# Editing a minibinder against ArdA

Our target was the antirestriction protein ArdA from Flavobacteriales.

Target sequence: MANLLNCLDTVSIYVGTYRKYNEGSLFGKWLNLSDYSDYNELMEAMKDLHKDEEDPEFMFQDYECSPFFVNLKLISESYLSRDIYEIADQINTSGLEVEVVEAYLDCIGYYSKDLDELLERISDSYYGEYDSDEDFAQHILEEDGTIPENLPSVLYIDWEMTAKHIMYDYSASNGYYFRN

Starting binder, 74 residues: MSEEEEREEAEREAKFLLIADQKFRLRREALAAGMSRADARELQEEYLERVEEAGSDITFDAIEEIYEELRARL

Here is the predicted structure of the unmutated complex.
Amino acid sequence: MANLLNCLDTVSIYVGTYRKYNEGSLFGKWLNLSDYSDYNELMEAMKDLHKDEEDPEFMFQDYECSPFFVNLKLISESYLSRDIYEIADQINTSGLEVEVVEAYLDCIGYYSKDLDELLERISDSYYGEYDSDEDFAQHILEEDGTIPENLPSVLYIDWEMTAKHIMYDYSASNGYYFRN
Amino acid sequence: MSEEEEREEAEREAKFLLIADQKFRLRREALAAGMSRADARELQEEYLERVEEAGSDITFDAIEEIYEELRARL
């Protein structure tokens, strides 16, 4: 896994315009969002790229990003959120890895238009990474004291069935576990 | 406008859409094959240069040939 200093390190857009596309030109350029300090600096770079147009209507003809940028509606063919740098900073300061945010959106989904509220819900519900439902269930029950540390060997726990019951209250994606 | 002129304009539009699709598809395939971002983007630029050198009379077969030739380098 890459050691990302900023969740924007993997975000790039191919910046063209609708005018050029409709005229049969694919002129544009890949811009990496992490090369700029804020939205205004990125916007100035896009305007400079298309300085032959007085009022360019940008078309992001392709883009590379974590799926959560699309799921959060921050990037599309015709849209780039003015708040994308602030949102990235909030994600970076939240301590959440991009993969954890992606997992949450995959298994639980998006409940709120307020991204600050979403990130807080993810952080509050996140239980960590586990290899299986059985491993997760064992961790939870050992931590809360249900399973004593010195369980007699004559006693057998059906971990498959136990995990099924535990998972009624939890969701998981790609090994990341959250409370419902 | 004659039917021939309408067909010729539709053909030019179809070629443009194919070129646009292949341009970005080639980059995605290059990345999937393990190329760096910089190298994949250079390959994409080479594709466009080859298509532009062929000119406005390029055939669908020639478009596919350029794409396949570059894809074979992956």

Nothing here was measured at the bench: the structures and all effects on binding were computed predictions.

## Trial 1: Arg41→Leu

We began on the binder's second helix, where Arg41 became leucine. The arginine had hydrogen-bonded to the target's Ser12, rested against its Trp30 and formed a salt bridge with its Glu64.

The modelled interface deteriorated, so the starting design remained the running best. The edited binder could not be placed reliably on the target. Leucine has neither a charge nor a side-chain hydrogen-bond donor, so the loss of those polar links was the likely cost.

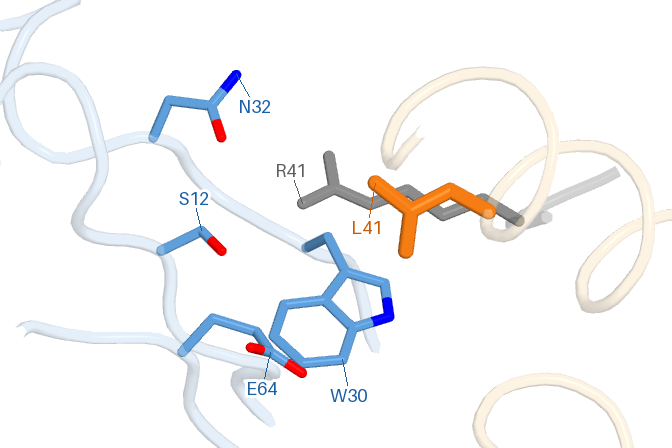
Arg41→Leu, with the old side chain in gray, the new one in orange, and the target's Ser12, Trp30, Asn32 and Glu64 in blue. Only one of the repeated predictions is pictured each time, with dashes for its possible hydrogen bonds; the text follows the consensus of the predictions, so the two can differ.

## Trial 2: Arg28→Glu

Next came a charge reversal on the binder's first helix, at Arg28, which had no stable contact with the target.

By the score this design was superior, and it became the running best. Glu28 made no lasting contact either, but things shifted around it. The binder's Glu45 gained packing and a salt bridge with the target's Lys29, and its Arg41 settled against the target's Ser12. Meanwhile, binder residues Ala20 and Lys23 lost contacts with the target's Leu26 and Tyr14, respectively. The benefit was presumably indirect, perhaps a change in how the helices sat.

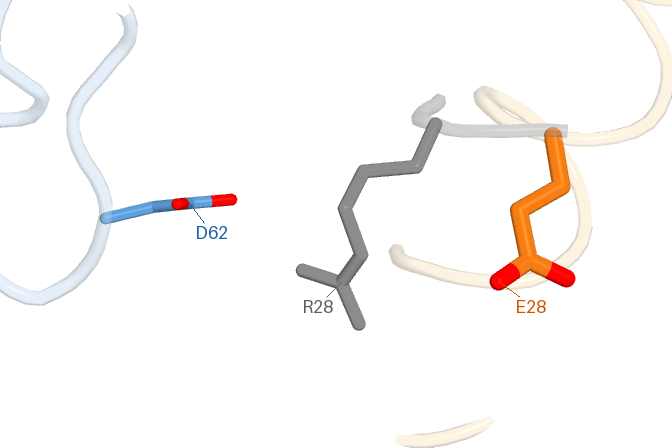
Arg28→Glu, shown with the target's Asp62.

## Trial 3: Glu52→Lys

With Glu28 carried forward, the opposite reversal was tried on the second helix. There the binder's Glu52 had made a hydrogen bond to the target's Ser25.

The result was inferior, and glutamate stayed. No dependable bound arrangement emerged. Lysine cannot accept a hydrogen bond as glutamate does, but with no contacts to inspect, we could not pin the result on that bond or on charge alone.

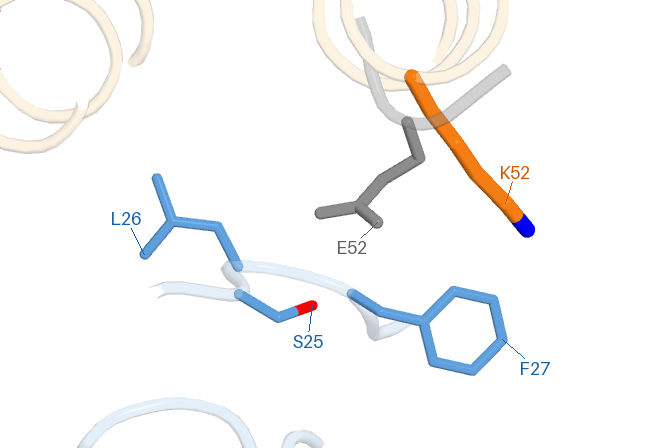
Glu52→Lys beside the target's Ser25, Leu26 and Phe27.

## Trial 4: Arg27→Lys

This edit exchanged one positive side chain for another on the first helix. The binder's Arg27 had lain against the target's Trp30 and Glu64, forming salt bridges with its Asp62 and Glu64.

The modelled interface improved, and Lys27 joined Glu28 in the running best. Lysine kept both salt bridges while giving up the packing. Elsewhere, the binder's Phe24 gained contact with the target's Asp62, and its Arg41 with the target's Glu64. Plausibly, a slimmer cation satisfied this acidic strand while leaving its neighbours more room.

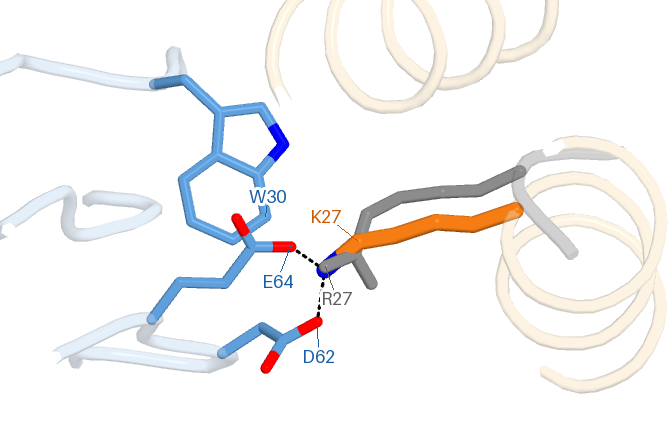
Arg27→Lys with the target's Trp30, Asp62 and Glu64.

## Trial 5: Phe16→Met

On the binder's first helix, Phe16 had covered the target's Tyr21 and the loop residues Gly24, Ser25 and Leu26. It was replaced by methionine, also hydrophobic but more flexible.

This variant scored below the running best and was dropped. Methionine reached the same target residues except Ser25, and at the target's Leu26 the binder's Ile19 came into contact as its Lys23 withdrew. These modest rearrangements offered no clear explanation for the decline.

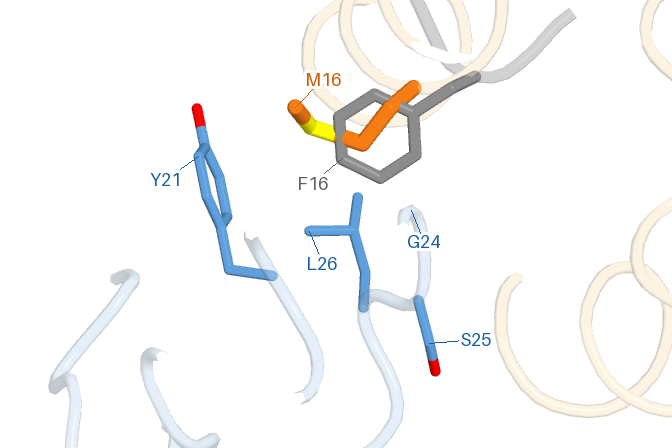
Phe16→Met alongside the target's Tyr21, Gly24, Ser25 and Leu26.

## Trial 6: Arg41→Tyr

Here the binder's Arg41 became tyrosine. By now the arginine was nestled among the target's Ser12, Trp30 and Glu64, still paired with the charge of Glu64.

The modelled interface deteriorated sharply, and the edit was discarded. Tyrosine touched the same residues, but without the salt bridge. The binder's Arg37 also lost its bridge to the target's Glu64 and engaged the target's Thr10, while the binder's Glu28 ended up near Glu64, acid beside acid. Filling the space was apparently no substitute for supplying the charge.

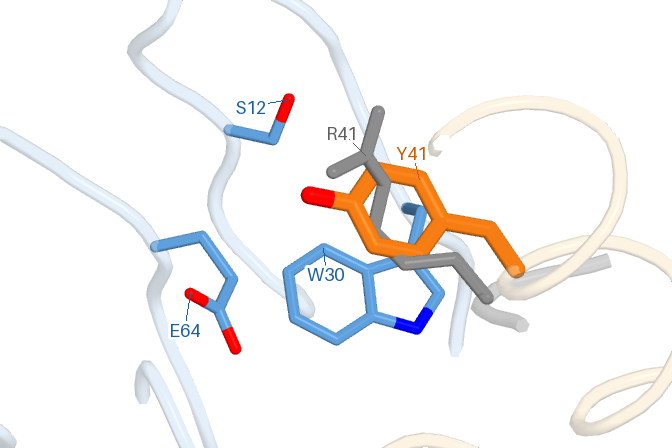
Arg41→Tyr with the target's Ser12, Trp30 and Glu64.

## Trial 7: Glu13→Arg

The binder's Glu13, on the first helix, had no consistent partner on the target. Changing it to arginine reversed its charge.

The score was essentially unmoved, and the running best kept glutamate. Arg13 found no partner either, which suggested that this position lay too far from the target for its charge to matter much.

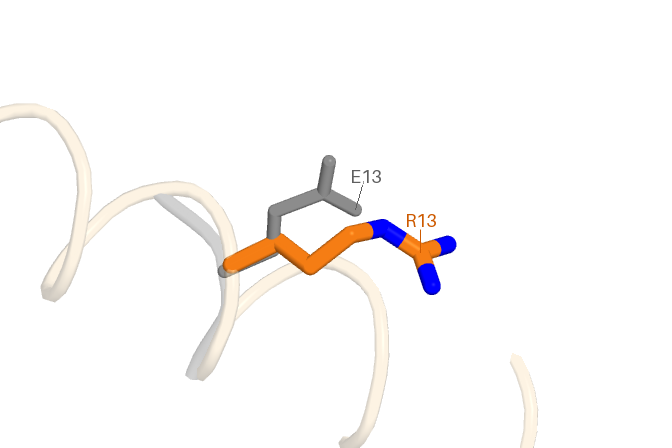
Glu13→Arg, with no target residue near enough to be drawn.

## Trial 8: Phe16→Val

Valine, small and branched, then replaced the binder's Phe16, whose ring had spanned the target's Tyr21, Gly24, Ser25 and Leu26.

The two designs came out about level, and Phe16 was retained. Valine reached only Tyr21 and Gly24. However, the binder's Arg12 and Ile19 now leaned on the target's Gly24 and Leu26, respectively, and its Gln44 hydrogen-bonded to the target's Asp62. Those additions may have offset the missing ring. Since the larger methionine had done worse, size alone could not explain this position.

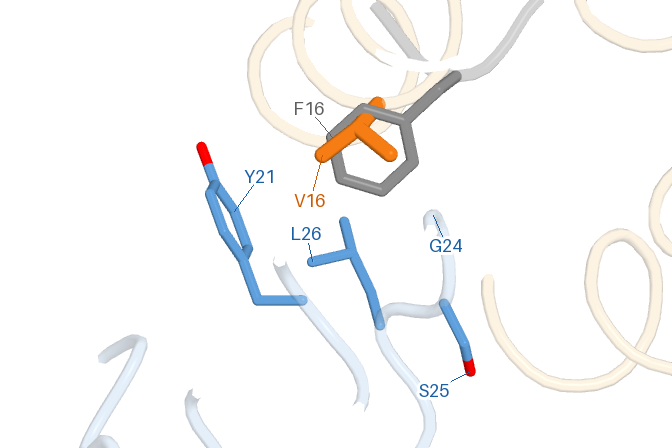
Phe16→Val beside the target's Tyr21, Gly24, Ser25 and Leu26.

## Trial 9: Arg41→Trp

Tryptophan, the largest side chain, took the place of the binder's Arg41, which had contacted the target's Ser12 and Trp30 and bridged to its Glu64.

This design was far inferior by the score and went no further. Its position on the target was too uncertain to interpret. A rigid, neutral ring system probably could not replace a flexible side chain ending in a positive charge.

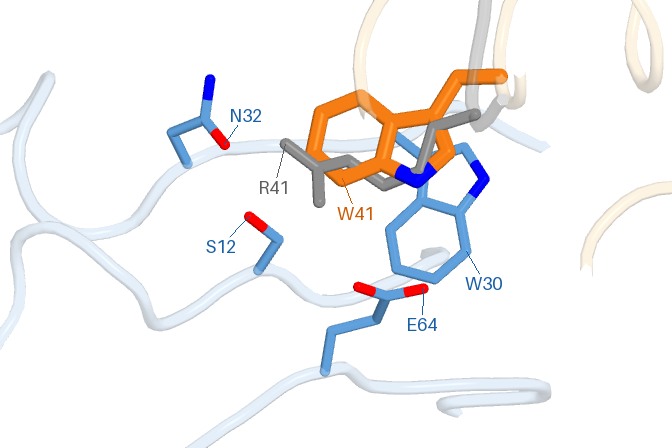
Arg41→Trp with the target's Ser12, Trp30, Asn32 and Glu64.

## Trial 10: Glu52→Arg

At this stage the binder's Glu52 only grazed the target's Ser25. The edit made it arginine.

The modelled interface neither improved nor deteriorated appreciably, so Glu52 stayed. Arg52 lay against the target's Phe27, and the binder's Lys27 added packing with the target's Glu64. Arginine's flat tip suits aromatic neighbours, which might explain why it was tolerated where lysine was not. The lysine had been tried in an earlier running best, though, so the comparison was imperfect.

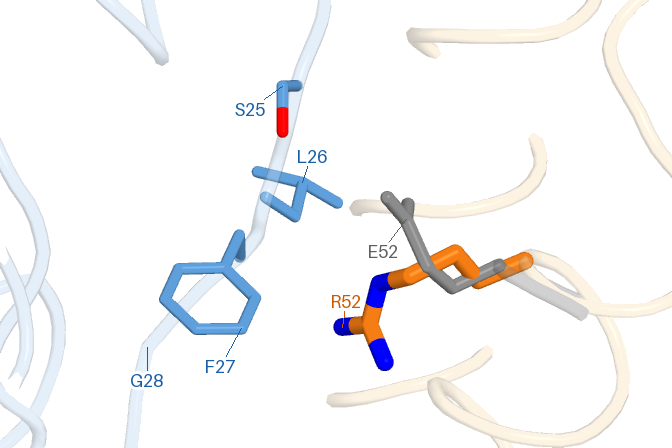
Glu52→Arg near the target's Ser25, Leu26, Phe27 and Gly28.

## Trial 11: Phe24→Gly

This edit removed a whole side chain from the first helix. The binder's Phe24 had been resting against the target's Asp62.

It made little difference to the score, and the running best was unchanged. Gly24 held no persistent contact with the target. An aromatic ring is no natural partner for a carboxylate, so the lost contact may have been worth little.

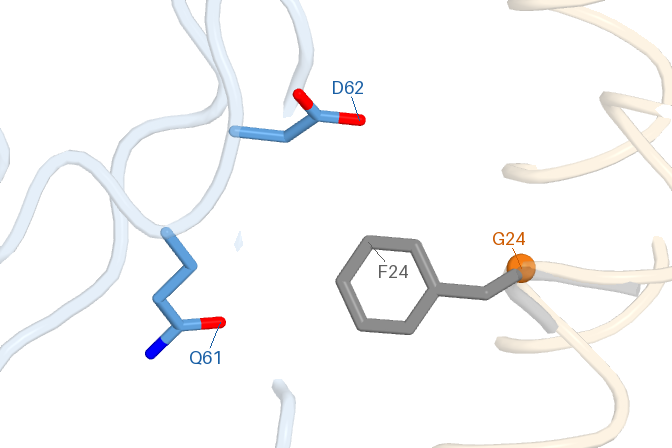
Phe24→Gly with the target's Gln61 and Asp62.

## Trial 12: Lys23→Met

The binder's Lys23, on the first helix, had leaned against the target's Leu26. Methionine offered a similar length without the charge.

The modelled interface deteriorated, and lysine was kept. Met23 touched the target's Tyr14 and Leu26. The binder's Ala20 also gained contact with that leucine, and its Phe24 with the target's Tyr14 and Gln61. On the second helix, however, Arg41 lost its packing with the target's Ser12 and Glu64, and Glu45 its packing with the target's Lys29. One reading was that the first helix drew closer at the expense of more valuable contacts on the second.

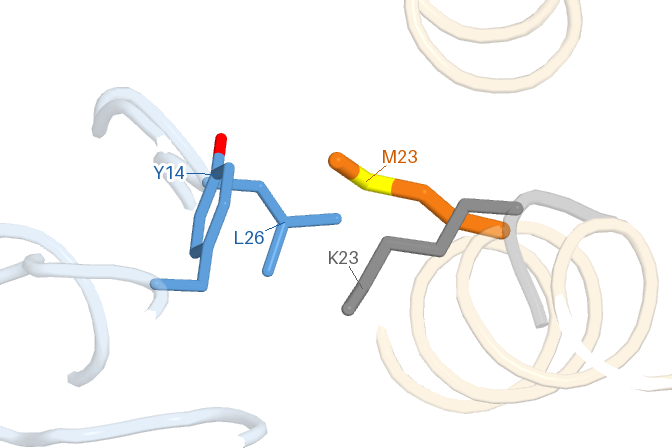
Lys23→Met beside the target's Tyr14 and Leu26.

## Trial 13: Arg41→Ala

Alanine cut the binder's Arg41 back to a methyl group. The full side chain had reached the target's Ser12, Trp30 and Glu64.

The score worsened greatly, and arginine remained. The prediction gave no trustworthy placement of the binder. Alanine could presumably supply neither the salt bridge nor the reach needed to lie along Trp30.

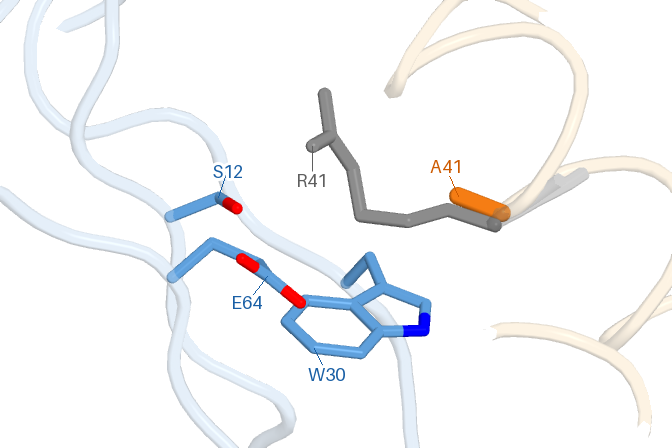
Arg41→Ala with the target's Ser12, Trp30 and Glu64.

## Trial 14: Arg41→Val

Valine was then substituted for the same binder arginine, the partner of the target's Glu64 and neighbour of its Ser12 and Trp30.

The outcome was much inferior to the running best, which stood. Once more, the bound arrangement was uncertain. Every replacement here, small or large, had been uncharged and had done worse, pointing to a need for a long, positive side chain.

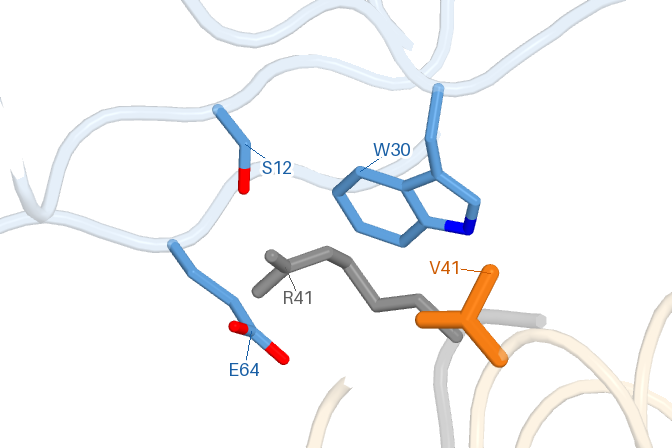
Arg41→Val among the target's Ser12, Trp30 and Glu64.

## Trial 15: Ala20→Asn

On the first helix, the binder's Ala20 had only brushed the target's Leu26. It became asparagine, which is larger and polar.

The modelled interface improved, and Asn20 entered the running best alongside Lys27 and Glu28. Asparagine sat against Leu26, while the binder's Lys23 eased away from it. The binder's Gln44 gained a hydrogen bond to the target's Asp62, and its Glu45 lost one to the backbone of the target's Trp30. The extra reach may have filled a gap beside the loop, although the shifts elsewhere could also have contributed.

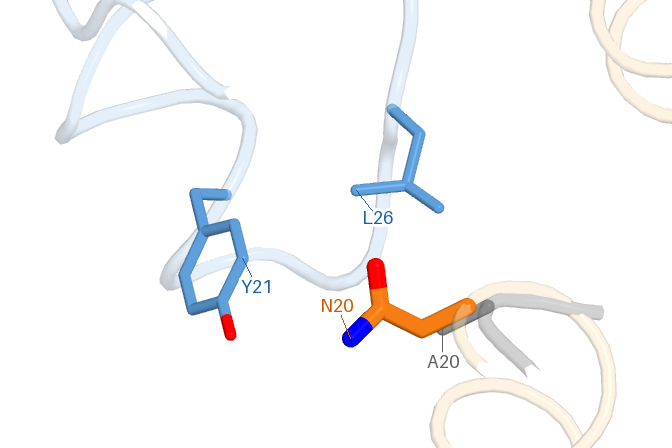
Ala20→Asn with the target's Tyr21 and Leu26.

## Trial 16: Lys23→Pro

The binder's Lys23 now made only glancing contact with the target's Leu26 and Gln61. This edit put proline there.

A large deterioration followed, and the edit was rejected. Pro23 had no stable target contact, though the binder's Asn20 gained a hydrogen bond to the target's Tyr21. Proline lacks the backbone hydrogen that a helix relies on, so the likely damage was to the first helix itself.

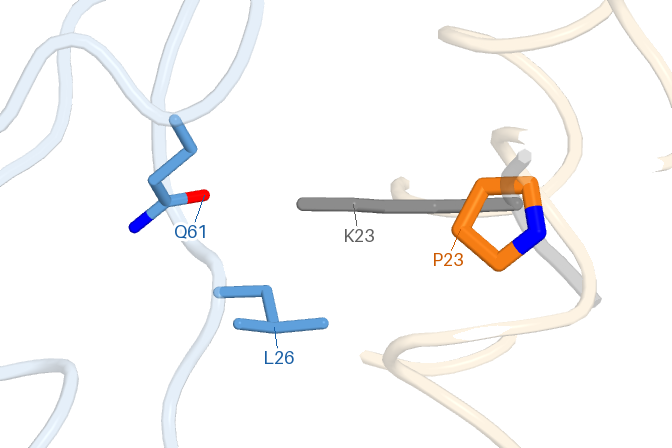
Lys23→Pro near the target's Leu26 and Gln61.

## Trial 17: Glu45→Asp

On the second helix, the binder's Glu45 had lain against the target's Lys29 and Trp30, forming a salt bridge with that lysine. Aspartate kept the charge on a side chain one carbon shorter.

By the score it was inferior, so Glu45 stayed. Asp45 still touched both residues and hydrogen-bonded to the Trp30 backbone, but the salt bridge disappeared. The binder's Phe24 and Gln44 also lost their contacts with the target's Asp62. New links from its Ile19 and Arg41 to the target's Leu26 and Ser12, respectively, did not compensate. The charge seemingly needed glutamate's length to reach its partner.

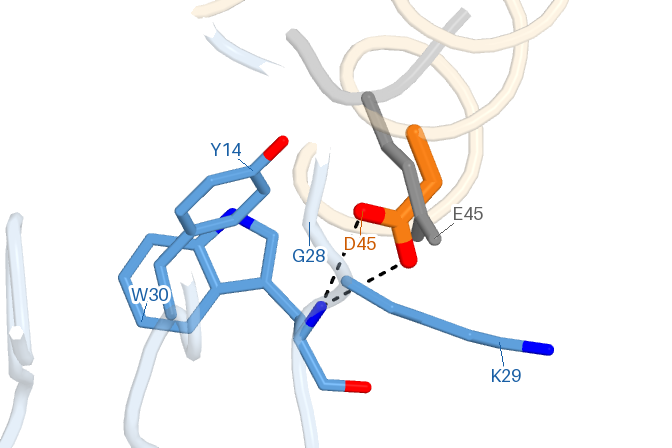
Glu45→Asp with the target's Tyr14, Gly28, Lys29 and Trp30.

## Ala20→Asn/Arg27→Lys/Arg28→Glu

The best design overall carried Ala20→Asn/Arg27→Lys/Arg28→Glu. It was far superior to the start by the score, and its interface was predicted with confidence.

Final sequence: MSEEEEREEAEREAKFLLINDQKFRLKEEALAAGMSRADARELQEEYLERVEEAGSDITFDAIEEIYEELRARL

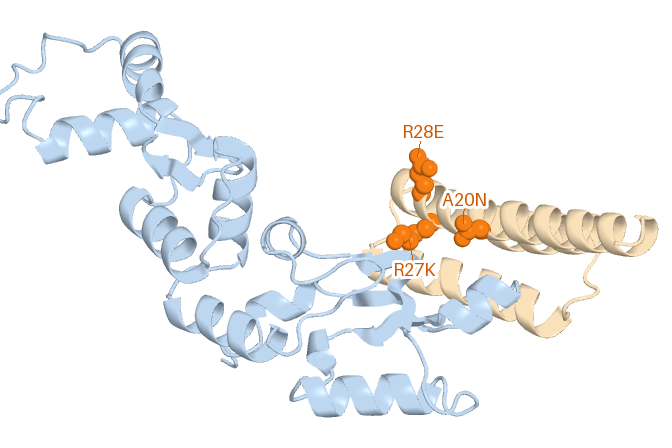
The whole final complex, with the target in pale blue, the binder in pale orange and the side chains that differ from the start as orange spheres.

So what did this target want from a binder? Above all, the predictions favored positive charge facing its acidic strand. The binder's Arg41 paired with the target's Glu64 while fitting against its Ser12 and Trp30. The binder's Arg37 shared that glutamate, and at position 27 lysine was preferred to arginine for bridging the target's Asp62 and Glu64. Nearby, the binder's Gln44 hydrogen-bonded to the target's Trp30 and Asp62, and position 45 did better with an acid long enough to pair with the target's Lys29.

Around the target's Leu26 loop, the modelled contacts came from the binder's Phe16, Asn20, Leu48 and Glu52. Asparagine outdid alanine at 20, while valine at 16 and arginine at 52 were tolerated. Elsewhere on the binder, glutamate was favored over arginine at 28 despite making no direct contact, and the edits at 13 and 24 mattered little. Positions 37, 44 and 48 were never varied, so their roles rested on contacts alone.

The predictions argued against uncharged replacements for the binder's Arg41, proline or methionine at 23, methionine at 16, lysine at 52 and a shortened acid at 45. They favored keeping both helices intact, with each charged side chain at the interface long enough to meet its partner.